The target is a PDZ domain-containing protein, and the binder is a small helical protein.

Target sequence: MAGQISVFIRAGDPECEALLRYLDQRGLAYTTRDVTADPSASAILFGRLGRVAVPALIIDDRMIVGFDPVQLARFLPRPDDDGPGVSFGAAVRAVTIDIAKDRGLPAAFGVEVGPVHEASPAAEAAIRTGDVITAIGGYTLTGGAEQFRTAVAGRRPGDTMILTVWRDGAFVVCTVEFPREPAETTASAETPPAEDRGDTDS
Starting binder sequence: SEDEEFARQAKGHLKKLDLKDPDAEEIIADLAYNFRRRIRNAKTEARRKRLLSLAKEAFGVKVSPERLERILKMISN

Predicted starting complex, target first:
């Protein structure tokens, strides 16, 4: 599943048009929000960047400002990406207003971590049940559980995710490392885990 | 200064914000996180204190005192 692409634009802006054409030519699906027609779009972009700069492309936990084909080629999904996936090791759910209040968060954003599977990437990163993941790679996690699951789905063995976690009224940075697949071993083929279903538990 | 201009524009966005807007929680979170990032990058205690004061003024136009306290605690962290 390709990552979710959101593009902040201004109608009639040639750089915005060039970016959308670039995405169209590659068959990438995206949504757009026009900062001149949508005050909330302007406010979101200002909150993230400190200015209303367009075009701005957001994919999962990454943001690219301006039309930058080198950065786009590095971070956008390729049409034929079929590599092995990864598992985070915990289910997440959207933070509600009540959860935010209970945890001392000023707004309902981020995802709450459910039970953490032993020996998982989440466990190895010292993530705990009840943690709230508030940011990925320095970018605020405001798209709920679906945004987080899509970010994990875009990772491959050997990748990392740097998470900002709210725990007990304080921020903790957790670096999640997804193990590289082991090279072929002389011992045995690895037995598939009975309960490792990333699309239901991570 | 750059901090004061950011805070002035943040205040402007907050003044216009309808708390019932589906995006309101995201906008508040993004603005708060931006203030936090600025405070964490500040090299002097004077700048950190000024940024906290600016955040209090900006968010104070929209959010309840109880929510403001949560914002200020988060961005100081």
């Amino acid at each position: 599943m390709a990552g979710q692409i959101s593009v902040f634009i201004r109608a009639g802006d040639p750089e915005c048009e060039a970016l959308l054409r670039y995405l169209d030519q590659r068959g990438l699906a995206y949504t757009t929000r026009d900062v001149t027609a949508d005050p909330s779009a302007s406010a979101i972009l200002f909150g993230r960047l400190g200015r209303v700069a367009v075009p701005a492309l957001i994919i999962d936990d990454r943001m690219i400002v301006g039309f930058d084909p080198v950065q786009l080629a590095r971070f956008l999904p390729r049409p034929d990406d079929d590599g092995p996936g990864v598992s985070f090791g915990a289910a997440v759910r959207a933070v509600t207003i009540d959860i935010a209040k209970d945890r001392g968060l000023p707004a309902a954003f981020g995802v709450e971590v459910g039970p953490v599977h032993e020996a998982s990437p989440a466990a190895e990163a010292a993530i705990r049940t009840g943690d709230v993941i508030t940011a990925i790679g320095g970018y605020t996690l405001t798209g709920g559980a679906e945004q987080f699951r899509t970010a994990v789905a875009g990772r491959r063995p050997g990748d990392t995710m740097i998470l900002t976690v709210w725990r007990d009224g304080a921020f903790v940075v957790c670096t999640v490392e997804f193990p590289r697949e082991p090279a072929e071993t002389t011992a045995s083929a690895e037995t598939p885990p009975a309960e490792d279903r990333g699309d239901t538990d991570s | 200064s750059e901090d004061e201009e950011f805070a002035r524009q943040a205040k402007g966005h907050l003044k216009k914000l309808d708390l019932k807007d589906p995006d309101a929680e995201e906008i508040i979170a993004d603005l708060a996180y931006n203030f936090r990032r600025r405070i964490r990058n500040a090299k002097t205690e004077a700048r950190r204190k000024r940024l906290l004061s600016l955040a209090k003024e900006a968010f104070g136009v929209k959010v309840s005192p109880e929510r403001l306290e949560r914002i200020l605690k988060m961005i100081s962290n």

Everything said here about binding was inferred from computed structures; nothing was measured in a laboratory.

## Ala32 to Ser

The first design carried one swap in the binder's helix 2, Ala32 to Ser. Where Ala32 became Ser, this binder's predicted affinity was preserved. In the baseline, here the starting binder, Ala32 had no steady contact with the target. Ser32 made only a faint touch on the target's Pro106, while binder residues Arg70 and Met74 each lost one contact nearby. Ser is only slightly larger than Ala, so a small effect was plausible. The baseline stayed as it was.

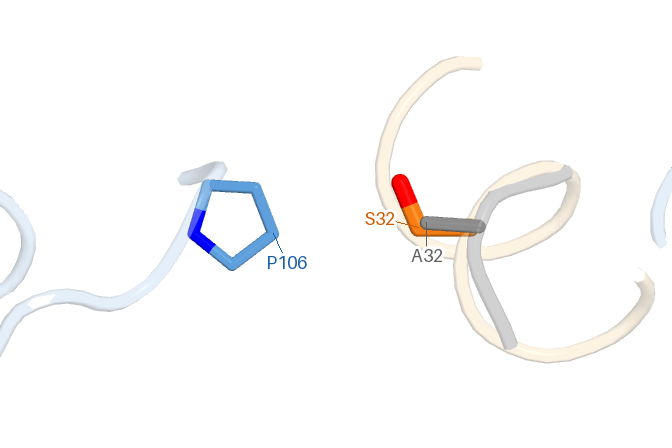
Close-up of Ala32 to Ser beside the target's Pro106, with the old side chain in gray, the new one in orange and the target's residues in blue. Only one of the repeated predictions is pictured each time, with dashes for its possible hydrogen bonds; the text follows the consensus of the predictions, so the two can differ.

## Asp23 to Trp, with Ala29 to Val

The next design made two swaps in helix 2, Asp23 to Trp and Ala29 to Val. The variant was annotated, by prediction, as strongly affinity-lowering. In the baseline, Asp23 formed a salt bridge with the target's Arg33 and sat against Ser40 and Ile44, while Ala29 rested on the target's Phe109. The model could not place the new binder reliably, so there were no new contacts to read. Trp cannot replace the negative charge that faced Arg33, which probably hurt, but the two swaps were not separated. The baseline was kept.

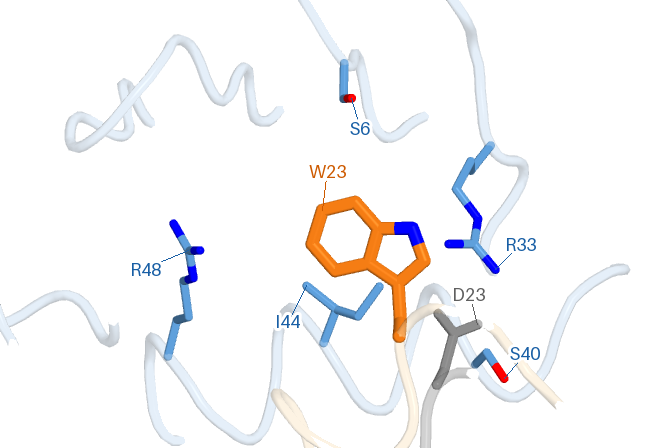
Close-up of Asp23 to Trp, with the target's Ser6, Arg33, Ser40, Ile44 and Arg48.

## Met74 to Phe

This design changed one residue in the binder's helix 4, Met74 to Phe. Relative to the baseline, the swap made the predicted interaction with the target stronger. Met74 had sat among the target's Pro106, Phe109, Trp166 and Phe171. Phe74 kept all four neighbors and added Leu105. An aromatic ring probably suited this greasy, largely aromatic pocket. There were small losses around it: the binder's Arg70 let go of Leu105 and Pro106, and Asn77 let go of Ala170. Phe74 was carried forward into a new baseline.

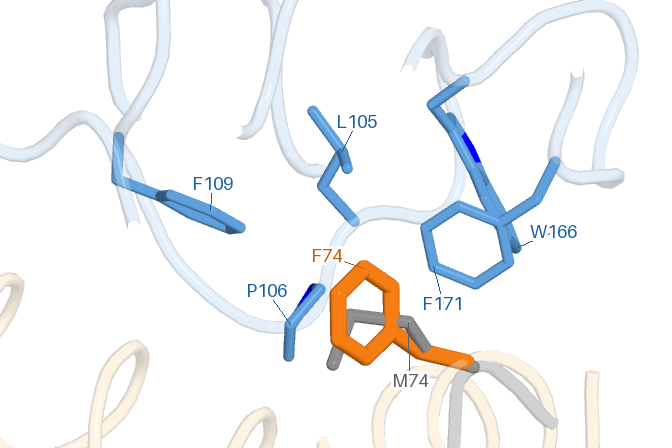
Close-up of Met74 to Phe among the target's Leu105, Pro106, Phe109, Trp166 and Phe171.

## Ala32 to Asn, with Arg67 to Lys

Here two swaps came together, Ala32 to Asn in helix 2 and Arg67 to Lys in helix 4. Per the model, the pair probably impaired recognition of the target. At the edited positions little seemed to change. Residue 32 still touched the target's Pro106, and the side chain at 67 still hydrogen-bonded to the backbone of Pro106. Elsewhere, the binder's Glu26 lost its salt bridge with the target's Arg48. The contacts at the two swapped positions did not explain the drop, and neither swap could be blamed alone. Both were set aside.

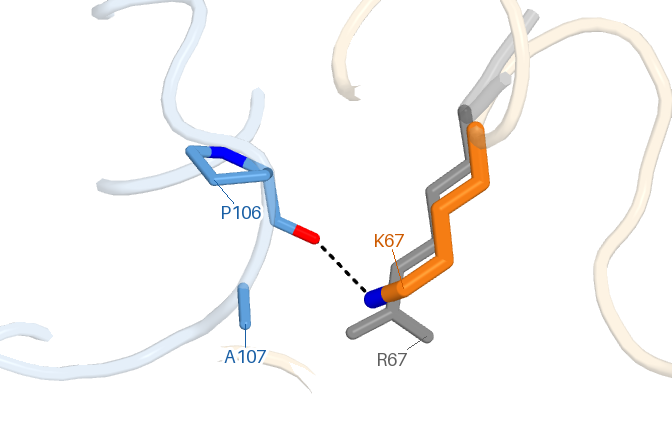
Close-up of Arg67 to Lys near the target's Pro106 and Ala107.

## Ala32 to Trp

The same helix 2 position came up again, this time alone: Ala32 to Trp. According to the prediction, the swap made the binder much worse at holding the target. Trp32 reached more of the surface than Ala32 had, touching the target's Phe109 as well as Pro106. Its neighbors paid for it, though. The binder's Glu25 lost its hydrogen bond to the backbone of Ala108 and its contact with Ala107, and Asp23 came away from Ser40. The likeliest reading is that so large a side chain was too bulky for this spot. Ala32 remained in the baseline.

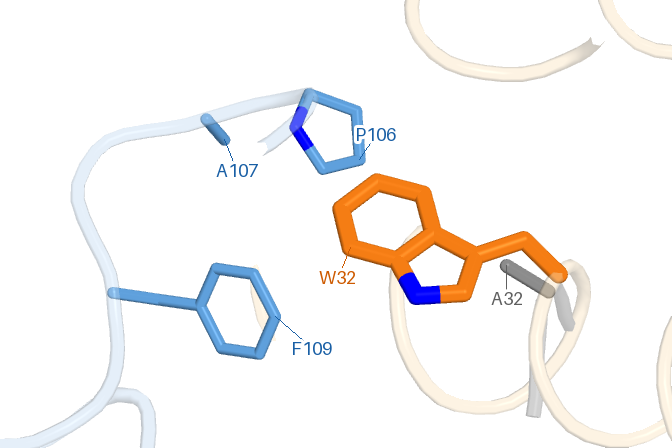
Close-up of Ala32 to Trp with the target's Pro106, Ala107 and Phe109.

## Glu25 to His, with Glu26 to Lys

Two neighboring acids in helix 2 were swapped in this design, Glu25 to His and Glu26 to Lys. For predicted binding to the target, the pair was severely harmful. Glu25 had hydrogen-bonded to the backbone of the target's Ala108 and rested on Ala107 and Ala108; His25 only grazed those two. Glu26 had held Arg48 in a salt bridge, hydrogen-bonded to Thr142 and touched Ile44; Lys26 kept only a contact with Thr142. Putting a positive charge near Arg48 probably contributed, although the loss at position 25 came with it. The baseline did not move.

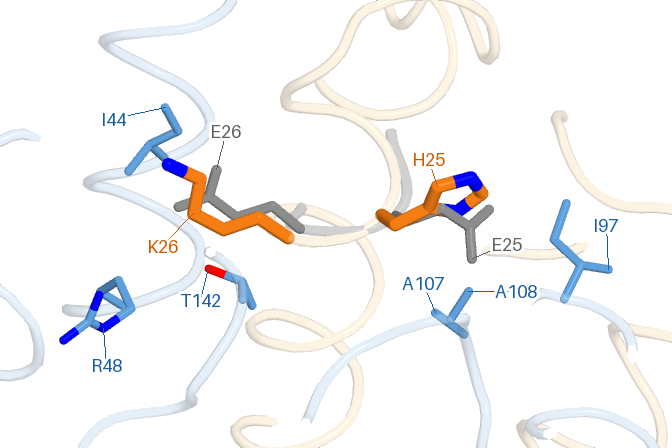
Close-up of Glu25 to His and Glu26 to Lys, with the target's Ile44, Arg48, Ile97, Ala107, Ala108 and Thr142.

## His13 to Met

In the binder's helix 1, His13 became Met. Where this swap was made, the binder's predicted affinity was preserved. His13 had lain against the target's Ser42, Ala43 and Phe46. Met13 held on to Ala43 and Phe46 and gave up Ser42. Since Met is nonpolar, it could plausibly serve as well as His against that mostly nonpolar patch. Elsewhere, the binder's Asp23 ended up close to the target's Asp38, a pairing of like charges. The baseline kept His13.

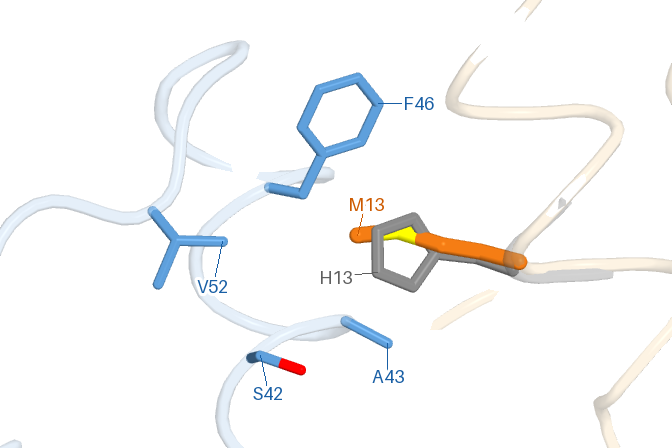
Close-up of His13 to Met with the target's Ser42, Ala43, Phe46 and Val52.

## Ile27 to Pro

This design placed a proline inside helix 2, Ile27 to Pro. The variant was annotated, by prediction, as affinity-lowering. Pro27 still met the same three target residues as Ile27 had: Ser40, Ala43 and Ile44. The losses were next door, where the binder's Asp21 dropped its hydrogen bond to Ser40 and Asp23 lost its contacts with Ser40 and Ile44. Proline fits poorly in the middle of a helix, so a disturbed backbone is a reasonable suspect. Ile27 stayed.

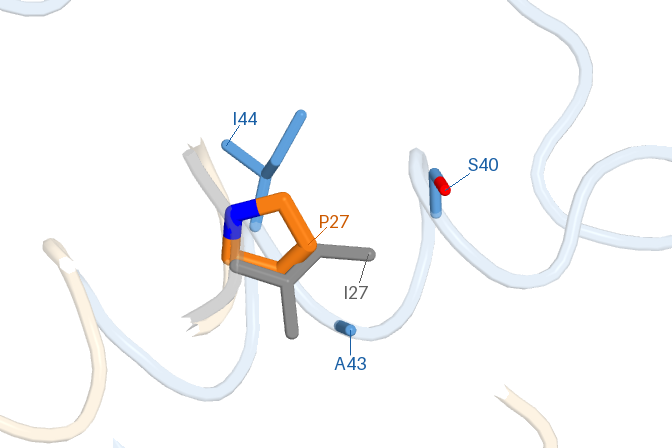
Close-up of Ile27 to Pro against the target's Ser40, Ala43 and Ile44.

## Arg37 to Gln

Further along helix 2, Arg37 became Gln. Relative to the baseline, the swap made the predicted interaction with the target neither stronger nor weaker. The Arg37 side chain had hydrogen-bonded to the backbone of the target's Arg48, and Gln37 had no steady contact at all. Meanwhile the binder's Asp30 picked up a hydrogen bond to Thr140, which may have offset the loss. At the least, the hydrogen bond from Arg37 did not look essential. The baseline was left unchanged.

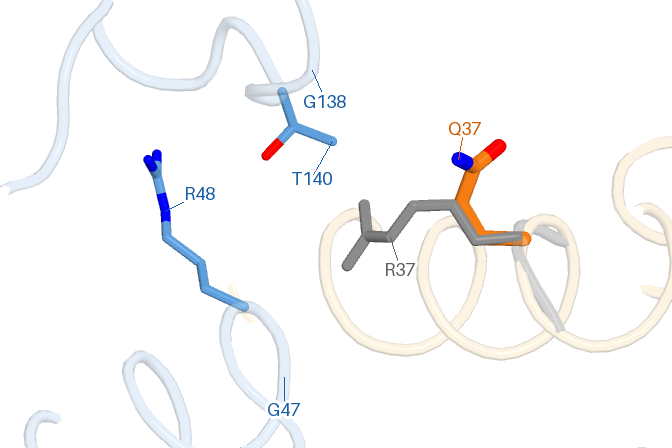
Close-up of Arg37 to Gln near the target's Gly47, Arg48, Gly138 and Thr140.

## Glu26 to Gly, with Arg67 to Phe

Here Glu26 in helix 2 became Gly, and Arg67 in helix 4 became Phe. Per the model, the pair probably impaired recognition of the target, and by a wide margin. Gly26 has no side chain, so the salt bridge with the target's Arg48 and the hydrogen bond to Thr142 both vanished. Phe67 gave up a hydrogen bond to the backbone of Pro106 and lay on Pro106 and Ala107 instead. The whole binder also shifted on the target, and Arg70 and Asn77 lost contacts. Losing the acid at 26 probably mattered, but the pair left the shares unsettled. Neither swap was kept.

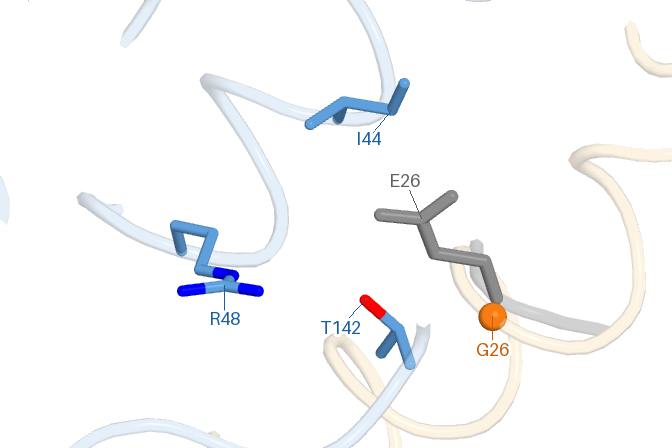
Close-up of Glu26 to Gly near the target's Ile44, Arg48 and Thr142.

## Tyr33 to Gln, with Asn77 to Gln

The next design combined Tyr33 to Gln in helix 2 with Asn77 to Gln at the binder's tail end. According to the prediction, the pair made the binder better at holding the target. Tyr33 had rested on the target's Ala135 and Thr140; Gln33 stayed on Thr140 and hydrogen-bonded to it. Gln77 still lay against Trp166 and Phe171 but lost the hydrogen bond that Asn77 had made to the backbone of Gly169. Glu26 also lost its salt bridge with Arg48. The new polar contact at Thr140 may have helped, though the tally of contacts was mixed and the swaps were not separated. Both joined the baseline.

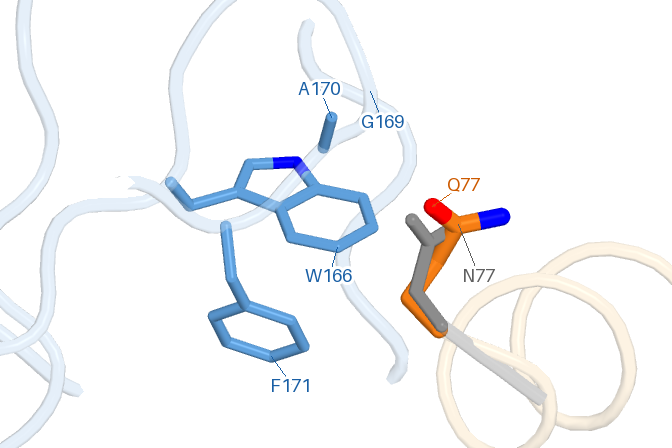
Close-up of Asn77 to Gln with the target's Trp166, Gly169, Ala170 and Phe171.

## Glu66 to Gln

This was a single swap in helix 4, Glu66 to Gln. For predicted binding to the target, it was inconsequential. Glu66 had made only a marginal contact with the target's Lys101, and Gln66 made no steady one. The swap removed a negative charge facing a positive one, but with so little contact to begin with, there was probably little to lose. Glu66 stayed in the baseline.

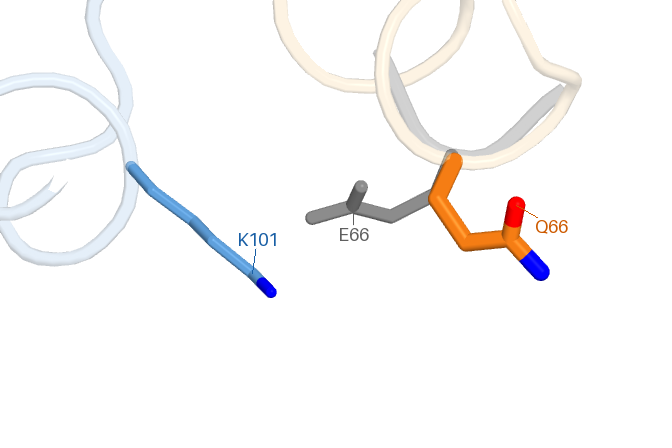
Close-up of Glu66 to Gln beside the target's Lys101.

## Arg70 to Tyr

Also in helix 4, Arg70 became Tyr. Where this swap was made, the binder's predicted affinity slipped badly. The Arg70 side chain had hydrogen-bonded to the backbone of the target's Leu105 and lain along Lys101 and Gly104. Tyr70 kept only Gly104. The binder's Glu26 regained its salt bridge with Arg48, but Gln33 lost its hydrogen bond to Thr140. Tyr is shorter than Arg and uncharged, and it probably could not do the same job here. Arg70 was retained.

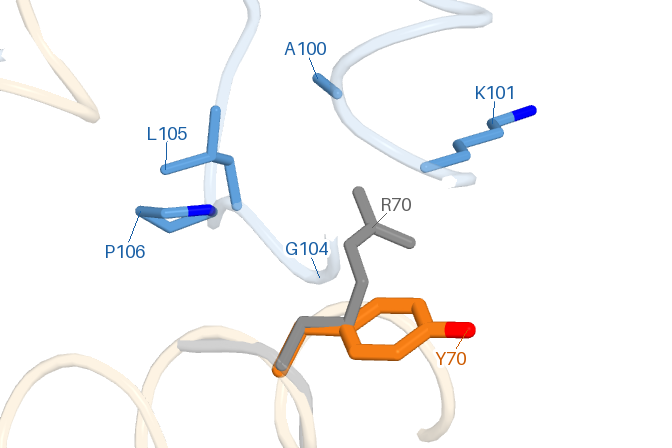
Close-up of Arg70 to Tyr with the target's Ala100, Lys101, Gly104, Leu105 and Pro106.

## His13 to Tyr, with Ile71 to Val

This design paired His13 to Tyr in helix 1 with Ile71 to Val in helix 4. The variant was annotated, by prediction, as affinity-enhancing. Tyr13 met the same target residues as His13 had: Ser42, Ala43 and Phe46. Val71 stayed on Pro106, just like Ile71. The one listed gain was at the binder's Arg70, which now touched Leu105. Tyr's larger ring may have covered Phe46 better, but the contacts did not really explain the result, nor say which swap earned it. Both went into the baseline.

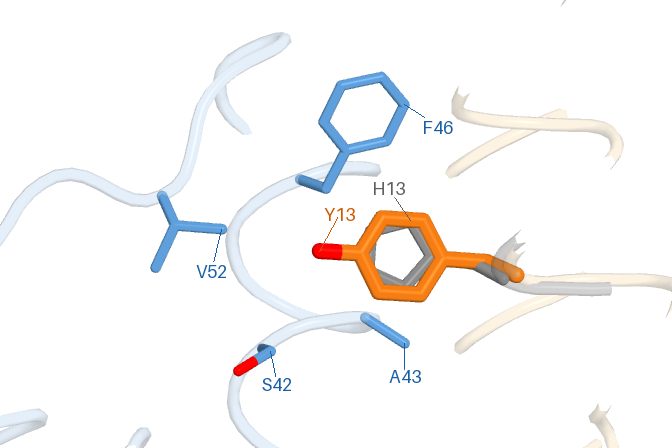
Close-up of His13 to Tyr with the target's Ser42, Ala43, Phe46 and Val52.

## Tyr13 to His, with Arg70 to Ala

Here Tyr13 went back to His, and Arg70 in helix 4 became Ala. Relative to the baseline, the pair made the predicted interaction with the target weaker. His13 touched the same target residues as Tyr13. At position 70 the change was plain: the hydrogen bond to the backbone of Leu105 was gone, along with the contact with Lys101, and Ala70 only brushed Gly104, Leu105 and Pro106. The short Ala side chain probably left this part of the target poorly covered, though the swap at 13 may have contributed. The baseline held.

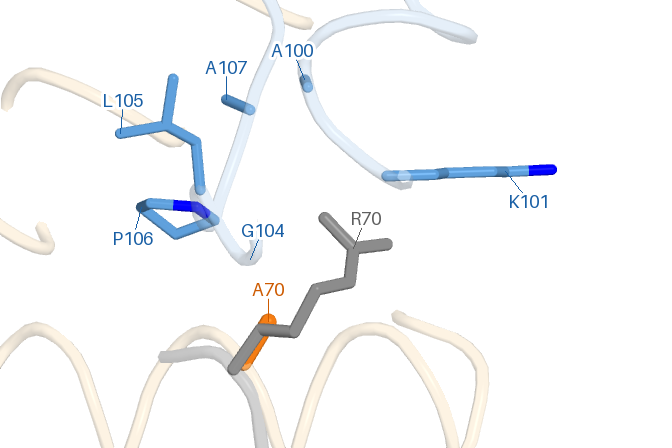
Close-up of Arg70 to Ala with the target's Ala100, Lys101, Gly104, Leu105, Pro106 and Ala107.

## Gln9 to Tyr, with Glu25 to Leu

The two swaps in this design were Gln9 to Tyr in helix 1 and Glu25 to Leu in helix 2. Per the model, they probably impaired recognition of the target, and severely. In the baseline, Gln9 lay on the target's Phe46. Glu25 hydrogen-bonded to the backbone of Ala108 and touched Ile97, Ala107 and Ala108. The new binder could not be placed with confidence, so its contacts said nothing. Leu25 cannot form the hydrogen bond that Glu25 made, which may be part of the story, but Tyr9 was never tested apart from it. Both were dropped.

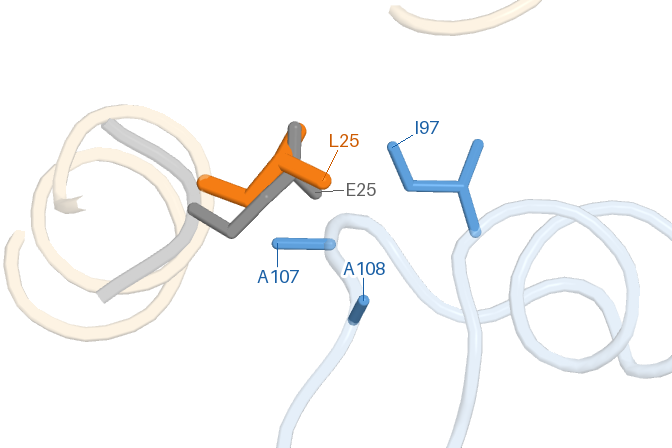
Close-up of Glu25 to Leu, laid onto the earlier design's pose, with the target's Ile97, Ala107 and Ala108.

## Asp30 to Val

A single swap in helix 2 came next, Asp30 to Val. According to the prediction, it made the binder far better at holding the target. Asp30 had formed a salt bridge with the target's Arg48 while touching Gly47 and Arg48. Val30 stayed on both and added Ile44. The binder's Glu26 now made a salt bridge with Arg48, so that charge still had a partner. A nonpolar side chain probably suited the spot beside Ile44 better than an acid did. Small contacts were lost at Ile27 and Gln33. Val30 entered the baseline.

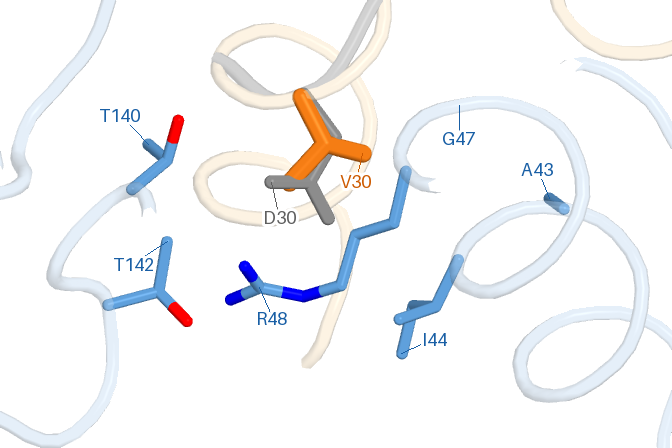
Close-up of Asp30 to Val with the target's Ala43, Ile44, Gly47, Arg48, Thr140 and Thr142.

## Glu26 to Lys, with Gln33 to Arg

This design made two swaps in helix 2, Glu26 to Lys and Gln33 to Arg. For predicted binding to the target, the pair was harmful. Lys26 kept its contact with Thr142 but lost Ile44, the hydrogen bond to Thr142 and the salt bridge with Arg48. Arg33 did gain a hydrogen bond to Thr140, where Gln33 had made only light contact. That gain evidently did not make up for the rest, and the positive charge set near Arg48 is the likelier culprit. The baseline stood.

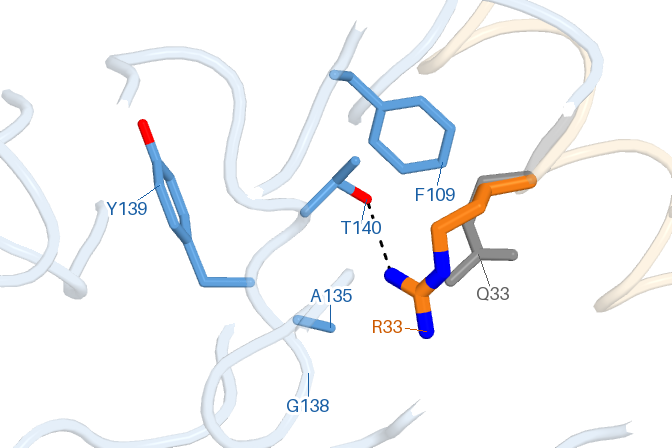
Close-up of Gln33 to Arg with the target's Phe109, Ala135, Gly138, Tyr139 and Thr140.

## The best design

The overall best was the design that brought in Val30, on top of Tyr13, Gln33, Val71, Phe74 and Gln77. It was predicted to bind far better than the starting binder, with a confidently modelled interface.

Best binder sequence: SEDEEFARQAKGYLKKLDLKDPDAEEIIAVLAQNFRRRIRNAKTEARRKRLLSLAKEAFGVKVSPERLERVLKFISQ

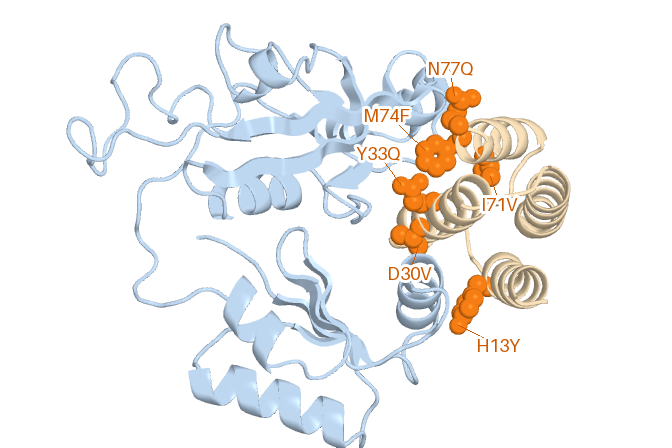
The whole final complex, with the target in pale blue, the binder in pale orange and the side chains that differ from the start as orange spheres.

## What this target wants from a binder

The predictions favor a nonpolar side chain at position 30, over the target's Ile44, Gly47 and Arg48, and an aromatic one at 74, among Pro106, Phe109, Trp166 and Phe171. Those two lessons are the clearest, because each swap was made alone.

They also favor a long, positively charged side chain at 70, reaching the backbone of Leu105. Tyr failed there by itself, and Ala did no better in a pair. Acids look valuable at 25, near Ala108, and at 26, facing Arg48. Every replacement at either position lowered predicted binding, but always alongside another swap, so some doubt remains.

Position 32 wants to stay small: Ser was tolerated, Trp was costly, and Asn fared poorly in company. Proline is best kept out of helix 2 at 27. Position 13 accepted His or Met equally, and Tyr was favored there only together with Val71. Gln33 and Gln77 likewise earned their place as a pair. Positions 37 and 66 seem forgiving, at least toward Gln.